Client: The target is bacterial D,D-heptose 1,7-bisphosphate phosphatase.

Target sequence: MTRRAVFLDRDGVLAREIVRDNRAYAPTALEDFALVDGVGEQVRRLQEAGLARLVFTNQPEVARGLLSWDTLDAMHQRLRDAAPIDEVYVCPHDQDDGCACRKPSPGMLTTAAERWDIDLSRSFVIGDRWRDIEAGRAVGCCTILLERPYSECMTADHRVATFAEAVDAVLEHLDRGEA

Starting minibinder: MSEEERERQRTIRILEGIIYDLWQRKDKAEGTLHILEHYGGPEEAIEKYRRRWDELRAEIAELSAIVERLRQ

Predicted starting complex, target first:
Amino acid sequence: MTRRAVFLDRDGVLAREIVRDNRAYAPTALEDFALVDGVGEQVRRLQEAGLARLVFTNQPEVARGLLSWDTLDAMHQRLRDAAPIDEVYVCPHDQDDGCACRKPSPGMLTTAAERWDIDLSRSFVIGDRWRDIEAGRAVGCCTILLERPYSECMTADHRVATFAEAVDAVLEHLDRGEA
Amino acid sequence: MSEEERERQRTIRILEGIIYDLWQRKDKAEGTLHILEHYGGPEEAIEKYRRRWDELRAEIAELSAIVERLRQ
């Protein structure tokens, strides 16, 4: 039986980002990587509902020489220690690198679907930016926009203010007709 | 490390900070442009943000080339 997943953006969803002049900046040092309060509890709710919990994150700072893989791996270990994440998918490329994985391309979603036997049309994306929502839309995921001050004003299947509310929306969707 | 090399490394760090800020501005402009083009918006705004995106892309390329030259 094919699985269902929730695809989770990292920065602005699971981890706090640095905001300057209404722009979000990803942390490039481990000491600046801070998880959202209560993230472990909320991801555990998704686990208990039987969803694969898969992180998908653009980290162009790697291509730009601003972030090492060692530092990124340490950040993701902190995340895994705090929350039951099944796997983290990283696109380390810059916009002009022509890769298949950088959001809004759905490449990380399709790669994960092949590895985990996921039915993307019955799966979810939670993100805070247009790239997240478009990646999910391209493969038929239910899209949940976690609105931040820097988020683009756009349509999604659900728009919520907090990660807990995003998890609520996922679980409600499962109850309505997914059994 | 020589005084010249110390100054070169400082210049690289300053330029990299500027380039990083320009990348964030370009990403925001791209998101705004995406919304205007696909969800409706006035043509003047679309052209404004398309031009802004092009300008930012060109600035990033120019400064990145300078950094590359300084690292050689």

Consultant: Every structure and effect on binding here is a computed prediction, not a measurement.

Client: What happens when the binder's lysine 28 goes to arginine and glutamate 30 to aspartate?

Consultant: Predicted affinity is lower. Lys28 only grazes the target, but Glu30 forms a salt bridge with target Arg131, hydrogen-bonds to Gln95 and rests against Trp130. The mutant cannot be placed reliably on the target. The shorter aspartate may fall short of those partners, though either mutation could be responsible. The starting design remains the running best.

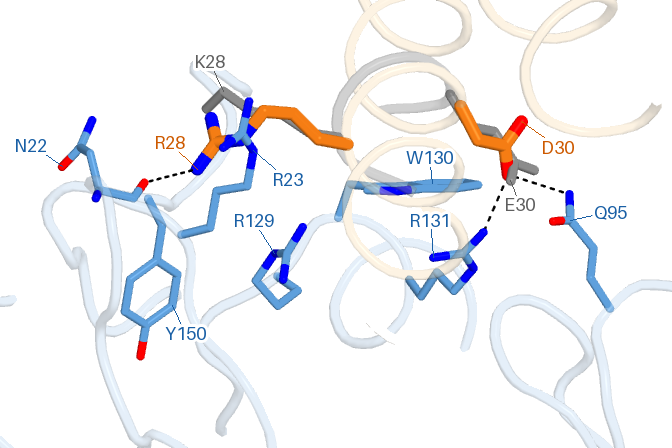
Glutamate 30 to aspartate and lysine 28 to arginine, with old side chains gray, new ones orange, and target residues, including Arg23, Gln95 and Arg131, blue. Throughout, dashed lines are the polar contacts of just the one model drawn; the description keeps to bonds found in a majority of the models.

Client: What about tryptophan 23 to tyrosine, alanine 29 to threonine and histidine 38 to lysine?

Consultant: These are expected to help, and all three enter the running best. Binder Tyr23 still lies against target Arg64, gives up Gln95 and now hydrogen-bonds to Asp94. Where His38 has no lasting partner, Lys38 makes a salt bridge with target Glu134, despite the positive Arg137 nearby. Position 29 has no steady contact either way. The new polar pairings plausibly matter, but their effects cannot be separated.

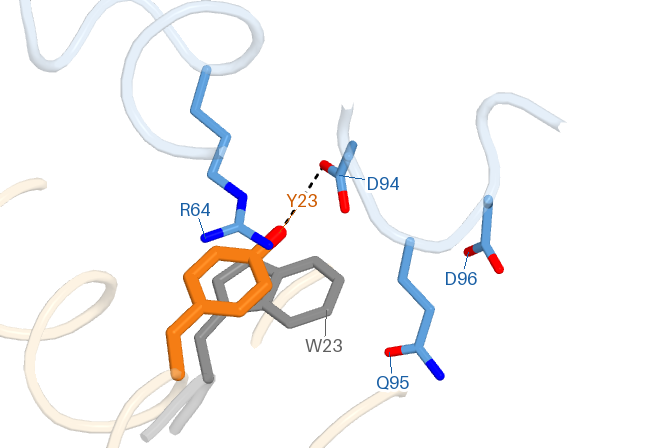
Tryptophan 23 to tyrosine, beside target Arg64, Asp94, Gln95 and Asp96.

Client: And glutamate 16 to histidine, tyrosine 23 to arginine and glutamate 30 to serine?

Consultant: Computed binding goes down sharply, so none is kept. In the running best, Glu16 touches target Leu66, Tyr23 engages target Arg64 and Asp94, and Glu30 pairs with target Gln95 and Arg131. The mutant's placement is uncertain, but the new arginine might repel Arg64, and serine is probably too short to replace glutamate.

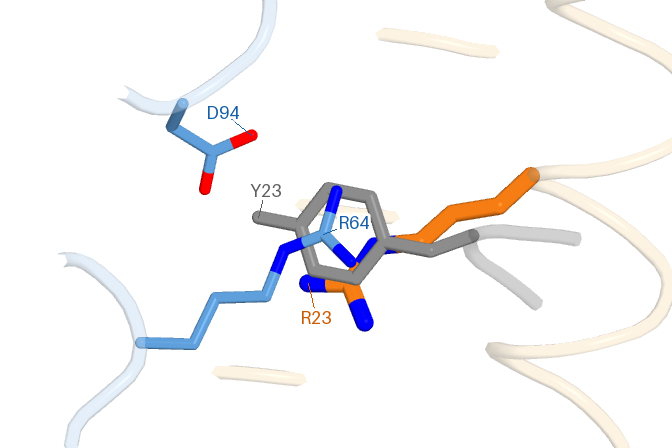
Tyrosine 23 to arginine, with target Arg64 and Asp94.

Client: How does a design with tyrosine 20 to tryptophan, aspartate 21 to glutamate and arginine 25 to valine fare?

Consultant: It is predicted to destabilize the complex and is set aside. Binder Trp20 and Glu21 both still contact target Tyr25, but position 20 loses its hydrogen bond to the target's Ala26 backbone, and position 21 its bond to Tyr25. Val25 removes a positive charge beside target Arg23, a relief that apparently cannot make up for those losses.

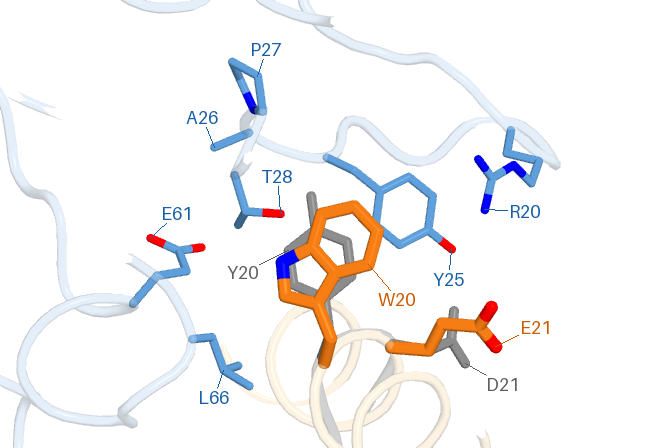
Tyrosine 20 to tryptophan and aspartate 21 to glutamate, near target Tyr25, Ala26 and Leu66.

Client: Suppose we change aspartate 21 to serine, glutamine 24 to glutamate and glutamate 30 to methionine?

Consultant: Predicted affinity is much lower, and the running best stands. Binder Asp21 and Gln24 both lean on target Tyr25, with Asp21 adding a hydrogen bond, while Glu30 holds target Gln95 and Arg131. No dependable arrangement emerges for the mutant, perhaps because two patches are disturbed at once.

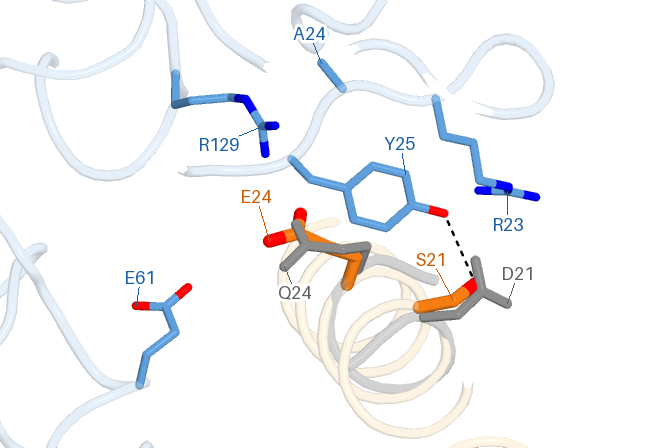
Glutamine 24 to glutamate and aspartate 21 to serine, around target Arg23, Tyr25 and Glu61.

Client: What of arginine 25 to leucine with glutamate 30 to aspartate?

Consultant: The pair is expected to hurt and is dropped. Leucine should ease the repulsion between binder Arg25 and target Arg23, yet the binder finds no convincing position. Both designs with Asp30 behave this way, suggesting that reach toward target Gln95 and Arg131 matters, although neither isolates that mutation.

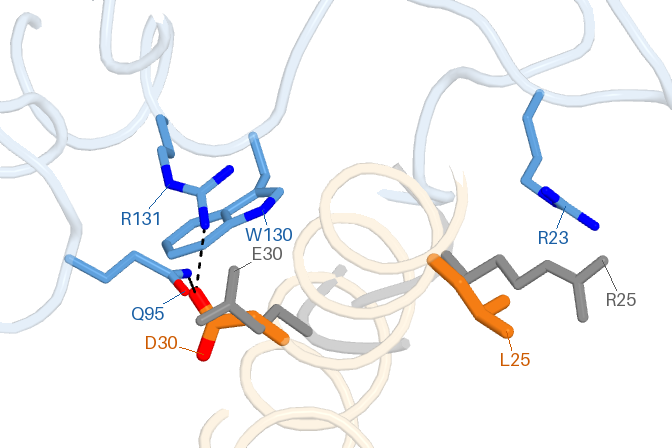
Glutamate 30 to aspartate and arginine 25 to leucine, with target Arg23, Gln95 and Arg131.

Client: And glutamate 16 to alanine with glycine 31 to alanine?

Consultant: That is predicted to be neutral, so the running best is unchanged. Ala16 loses most of the glutamate's contact with target Leu66, while the added methyl group at 31 brings closer contact with target Glu152. A small loss and gain may cancel, or neither may matter much.

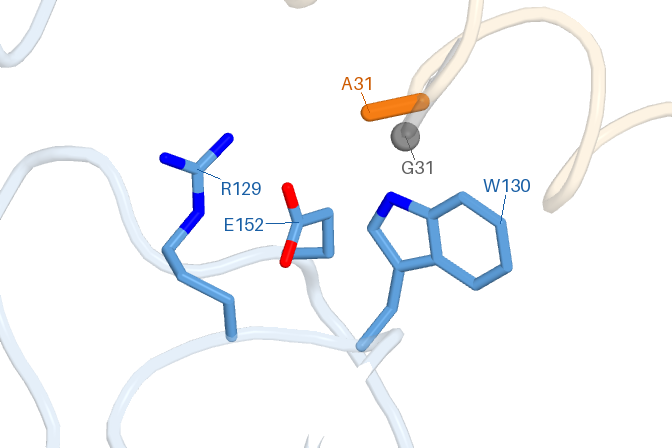
Glycine 31 to alanine, near target Arg129, Trp130 and Glu152.

Client: What do histidine 34 to tyrosine and isoleucine 35 to phenylalanine do?

Consultant: Computed binding goes up, and both are carried forward. Tyr34 keeps the histidine's contact with target Trp130 and hydrogen bond to Glu134, and also reaches Pro104. Position 35 leaves target Glu152 and Met154 to lie against Trp130 and Glu134. The larger rings may cover this patch better. The binder also shifts, gaining salt bridges from Lys26 to target Asp96 and from Asp27 to target Arg102, so the benefit need not be local.

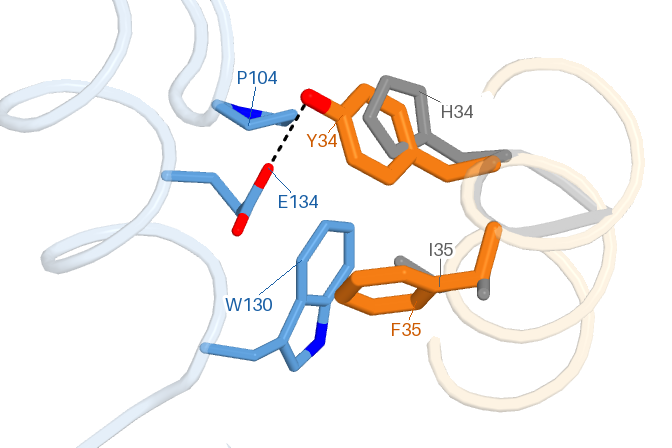
Histidine 34 to tyrosine and isoleucine 35 to phenylalanine at target Pro104, Trp130 and Glu134, with the old binder overlaid on the new pose.

Client: What about tryptophan 53 to tyrosine alone?

Consultant: It is predicted to stabilize the complex and joins the running best. On the binder's second helix, Trp53 rests against target Gln95 and Asp96. Tyrosine stays against Asp96 and adds a hydrogen bond to it. The gain belongs to this one mutation, probably because a hydroxyl-tipped ring suits the acidic loop better than a bulky indole.

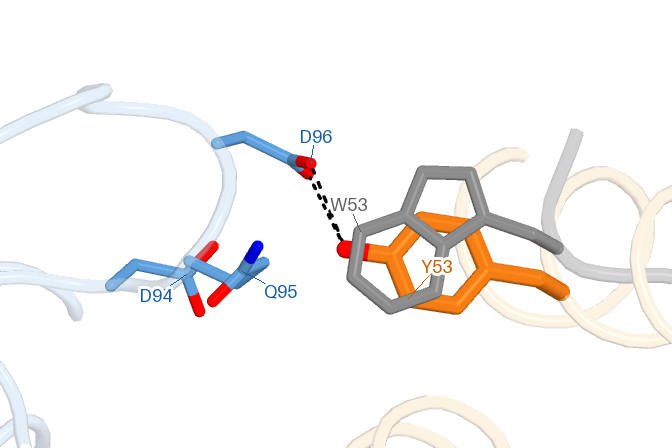
Tryptophan 53 to tyrosine, beside target Asp94, Gln95 and Asp96.

Client: And lysine 26 to leucine, lysine 38 to histidine and tyrosine 39 to arginine?

Consultant: They are predicted to be strongly deleterious and are discarded. Binder Lys26 forms salt bridges with target Asp94 and Asp96, and Lys38 with target Glu134, which binder Tyr39 merely brushes. The mutant's contacts are too uncertain to read, but neither leucine nor a mostly uncharged histidine is likely to replace those charge pairs.

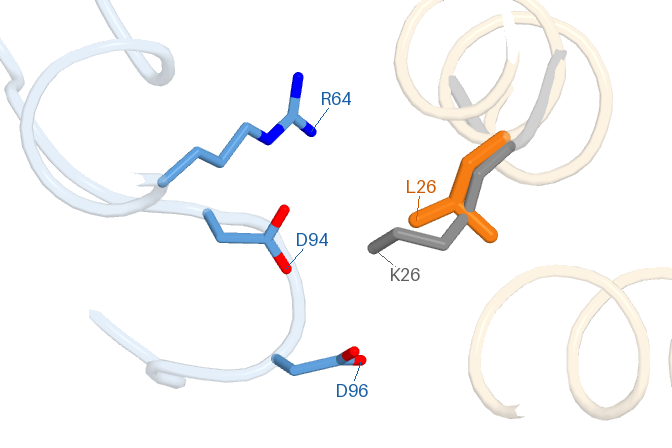
Lysine 26 to leucine near target Arg64, Asp94 and Asp96, with the variant overlaid on the earlier design's pose.

Client: How about tyrosine 20 to tryptophan, tyrosine 34 to tryptophan and arginine 57 to histidine?

Consultant: Predicted affinity is lower, leaving the running best in place. Binder Tyr20 now hydrogen-bonds to target Glu61 and the Ala26 backbone, whereas Trp20 only touches target Tyr25. Trp34 preserves the packing but loses the hydrogen bond to target Glu134. At 57, a salt bridge to target Asp96 becomes a hydrogen bond. Extra ring surface seems a poor exchange for these polar contacts.

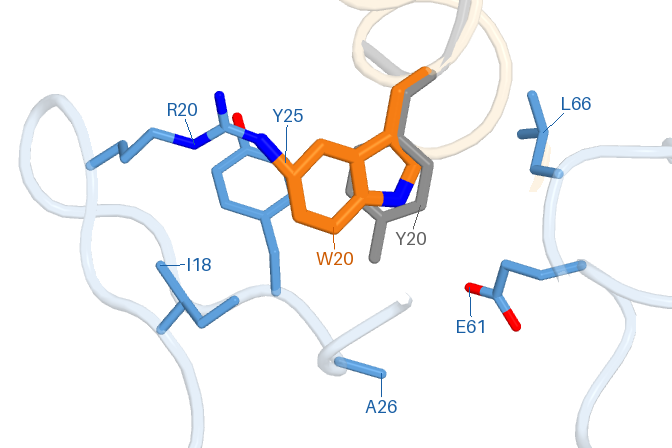
Tyrosine 20 to tryptophan, among target Tyr25, Ala26, Glu61 and Leu66.

Client: What follows from aspartate 21 to serine and phenylalanine 35 to asparagine?

Consultant: Computed binding goes far down, and neither is retained. Ser21 lets go of target Tyr25, the aspartate's hydrogen-bond partner, and Asn35 lacks the phenylalanine's contact with target Trp130 and Glu134. Neither smaller residue finds a stable alternative, so both may contribute.

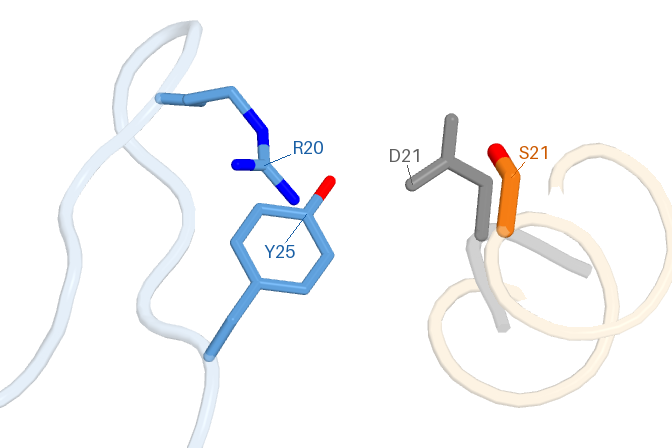
Aspartate 21 to serine, with target Arg20 and Tyr25.

Client: And lysine 26 to arginine, glutamate 30 to alanine and tyrosine 34 to threonine?

Consultant: These are expected to hurt badly, so the running best holds. There is no trustworthy model of the mutant complex. Arg26 preserves the charge, but Ala30 cannot form the glutamate's salt bridges with target Arg102 and Arg131, and Thr34 has no ring to spread over target Pro104 and Trp130. The two truncations are the likelier causes.

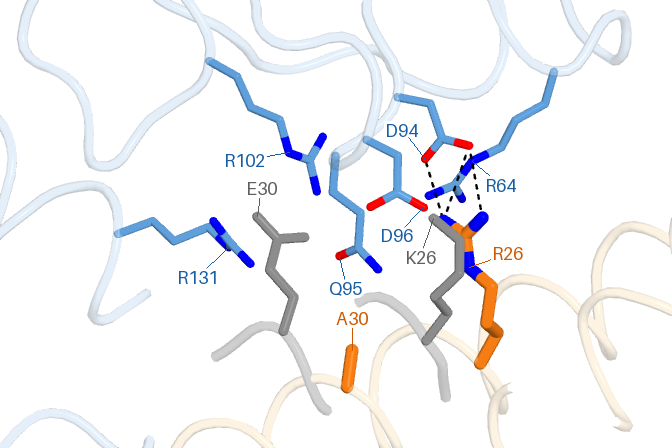
Lysine 26 to arginine and glutamate 30 to alanine, near target Asp94, Asp96, Arg102 and Arg131.

Client: What about tyrosine 20 to lysine, glutamate 30 to methionine and glycine 31 to leucine?

Consultant: Predicted affinity is far lower, and this design is dropped. Binder Lys20 loses the tyrosine's hydrogen bonds and brings a positive charge close to the target's Arg20. Met30 still touches target Gln95 but forms no salt bridges. Leu31 settles against target Trp130, apparently without compensating.

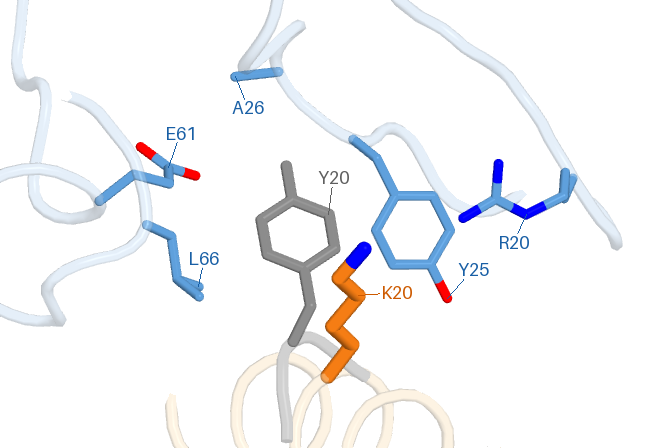
Tyrosine 20 to lysine, with target Arg20, Tyr25, Ala26 and Glu61.

Client: And tyrosine 20 to phenylalanine with lysine 26 to arginine?

Consultant: The pair is predicted to destabilize the complex greatly and is not kept. Arg26 maintains the salt bridges to target Asp94 and Asp96. Phe20 still meets target Tyr25, but loses Leu66 and cannot hydrogen-bond to Ala26 or Glu61. Binder Asp21 also loses its bond to Tyr25. This points to the missing hydroxyl, though an effect of the arginine cannot be excluded.

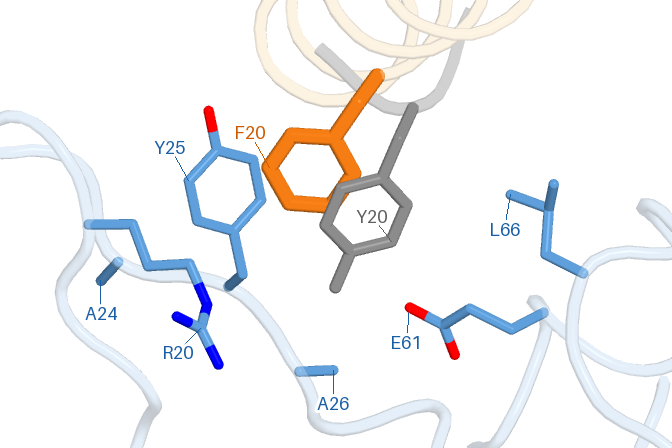
Tyrosine 20 to phenylalanine, among target Tyr25, Ala26, Glu61 and Leu66.

Client: What happens with glutamine 24 to valine and lysine 28 to glutamate?

Consultant: Predicted affinity is higher, making this the running best. Lys28 has no consistent partner, whereas Glu28 lies along target Arg23 and forms a salt bridge with it. Val24 keeps the contact with target Tyr25 and adds Arg23. Together they plausibly suit both parts of that arginine, its charged tip and its hydrocarbon stem.

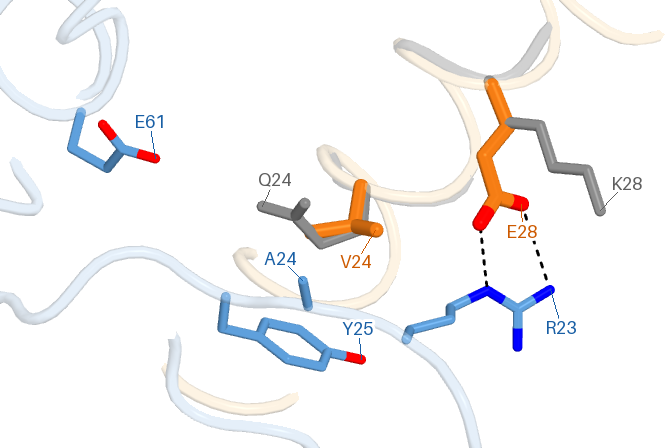
Glutamine 24 to valine and lysine 28 to glutamate, beside target Arg23 and Tyr25.

Client: How does glutamate 30 to tyrosine do by itself?

Consultant: Computed binding is essentially unchanged, and Glu30 stays. Tyrosine gives up the salt bridges to target Arg102 and Arg131, but hydrogen-bonds to Gln95 and lies against both Gln95 and Trp130. A negative charge therefore seems dispensable here if the replacement supplies both packing and a polar contact.

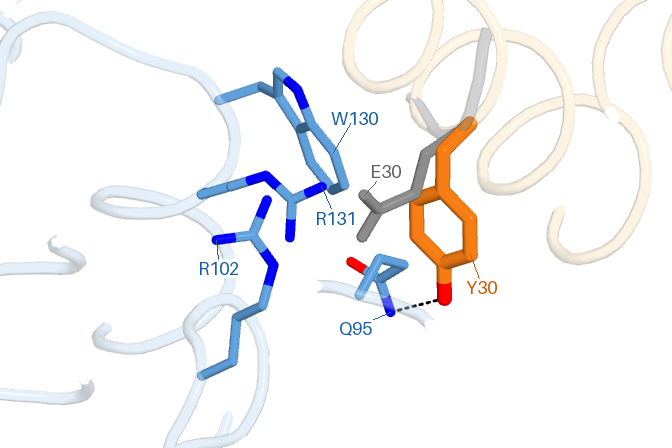
Glutamate 30 to tyrosine, with target Gln95, Arg102, Trp130 and Arg131.

Client: And phenylalanine 35 to glutamate?

Consultant: It is predicted to be highly deleterious, so Phe35 remains. Glu35 abandons target Trp130 and Glu134 for Glu152 and Cys153, hydrogen-bonding to the latter's backbone, while binder Lys38 ends up near the like-charged target Arg137. The likely costs are lost aromatic packing and an acid placed near target glutamates.

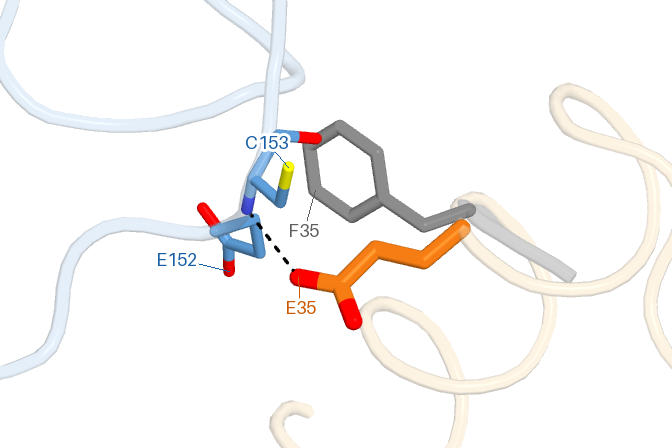
Phenylalanine 35 to glutamate at target Glu152 and Cys153, with the old binder overlaid on the new pose.

Client: Which design comes out best overall?

Consultant: The one that combines Tyr23, Val24, Glu28, Thr29, Tyr34, Phe35, Lys38 and Tyr53. Its predicted affinity is far higher than the starting design's, and its interface is modelled with confidence.

Its sequence: MSEEERERQRTIRILEGIIYDLYVRKDETEGTLYFLEKYGGPEEAIEKYRRRYDELRAEIAELSAIVERLRQ

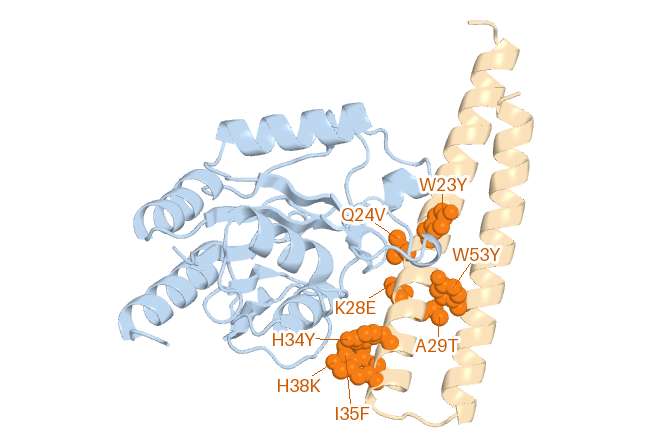
The whole final complex, with the target pale blue, the binder pale orange and side chains that differ from the start as orange spheres.

Client: So what does this target want from a binder?

Consultant: The predictions favor a first helix that mixes aromatic rings with matched charges. Position 20 prefers tyrosine, with its ring on target Tyr25 and its hydroxyl bonding to Ala26 and Glu61. Nearby, binder Asp21, Val24 and Glu28 offer a hydrogen bond, a compact nonpolar surface and a negative charge to the target's Tyr25 and Arg23.

In the middle, they favor Tyr23 against target Arg64, a positive residue at 26 for target Asp94 and Asp96, and acids at 27 and 30 for the target's arginines, though tyrosine does about as well at 30. Farther along, binder Tyr34 and Phe35 cover target Trp130 and Glu134, and Lys38 pairs with that glutamate. From the second helix, Tyr53 and Arg57 hold target Asp96.

The predictions argue most directly against an acid at 35. Designs that replace Tyr20, shorten residue 30, put serine at 21 or remove the charges at 26 and 38 also have lower predicted affinity, although each of those lessons comes from mutations made in combination.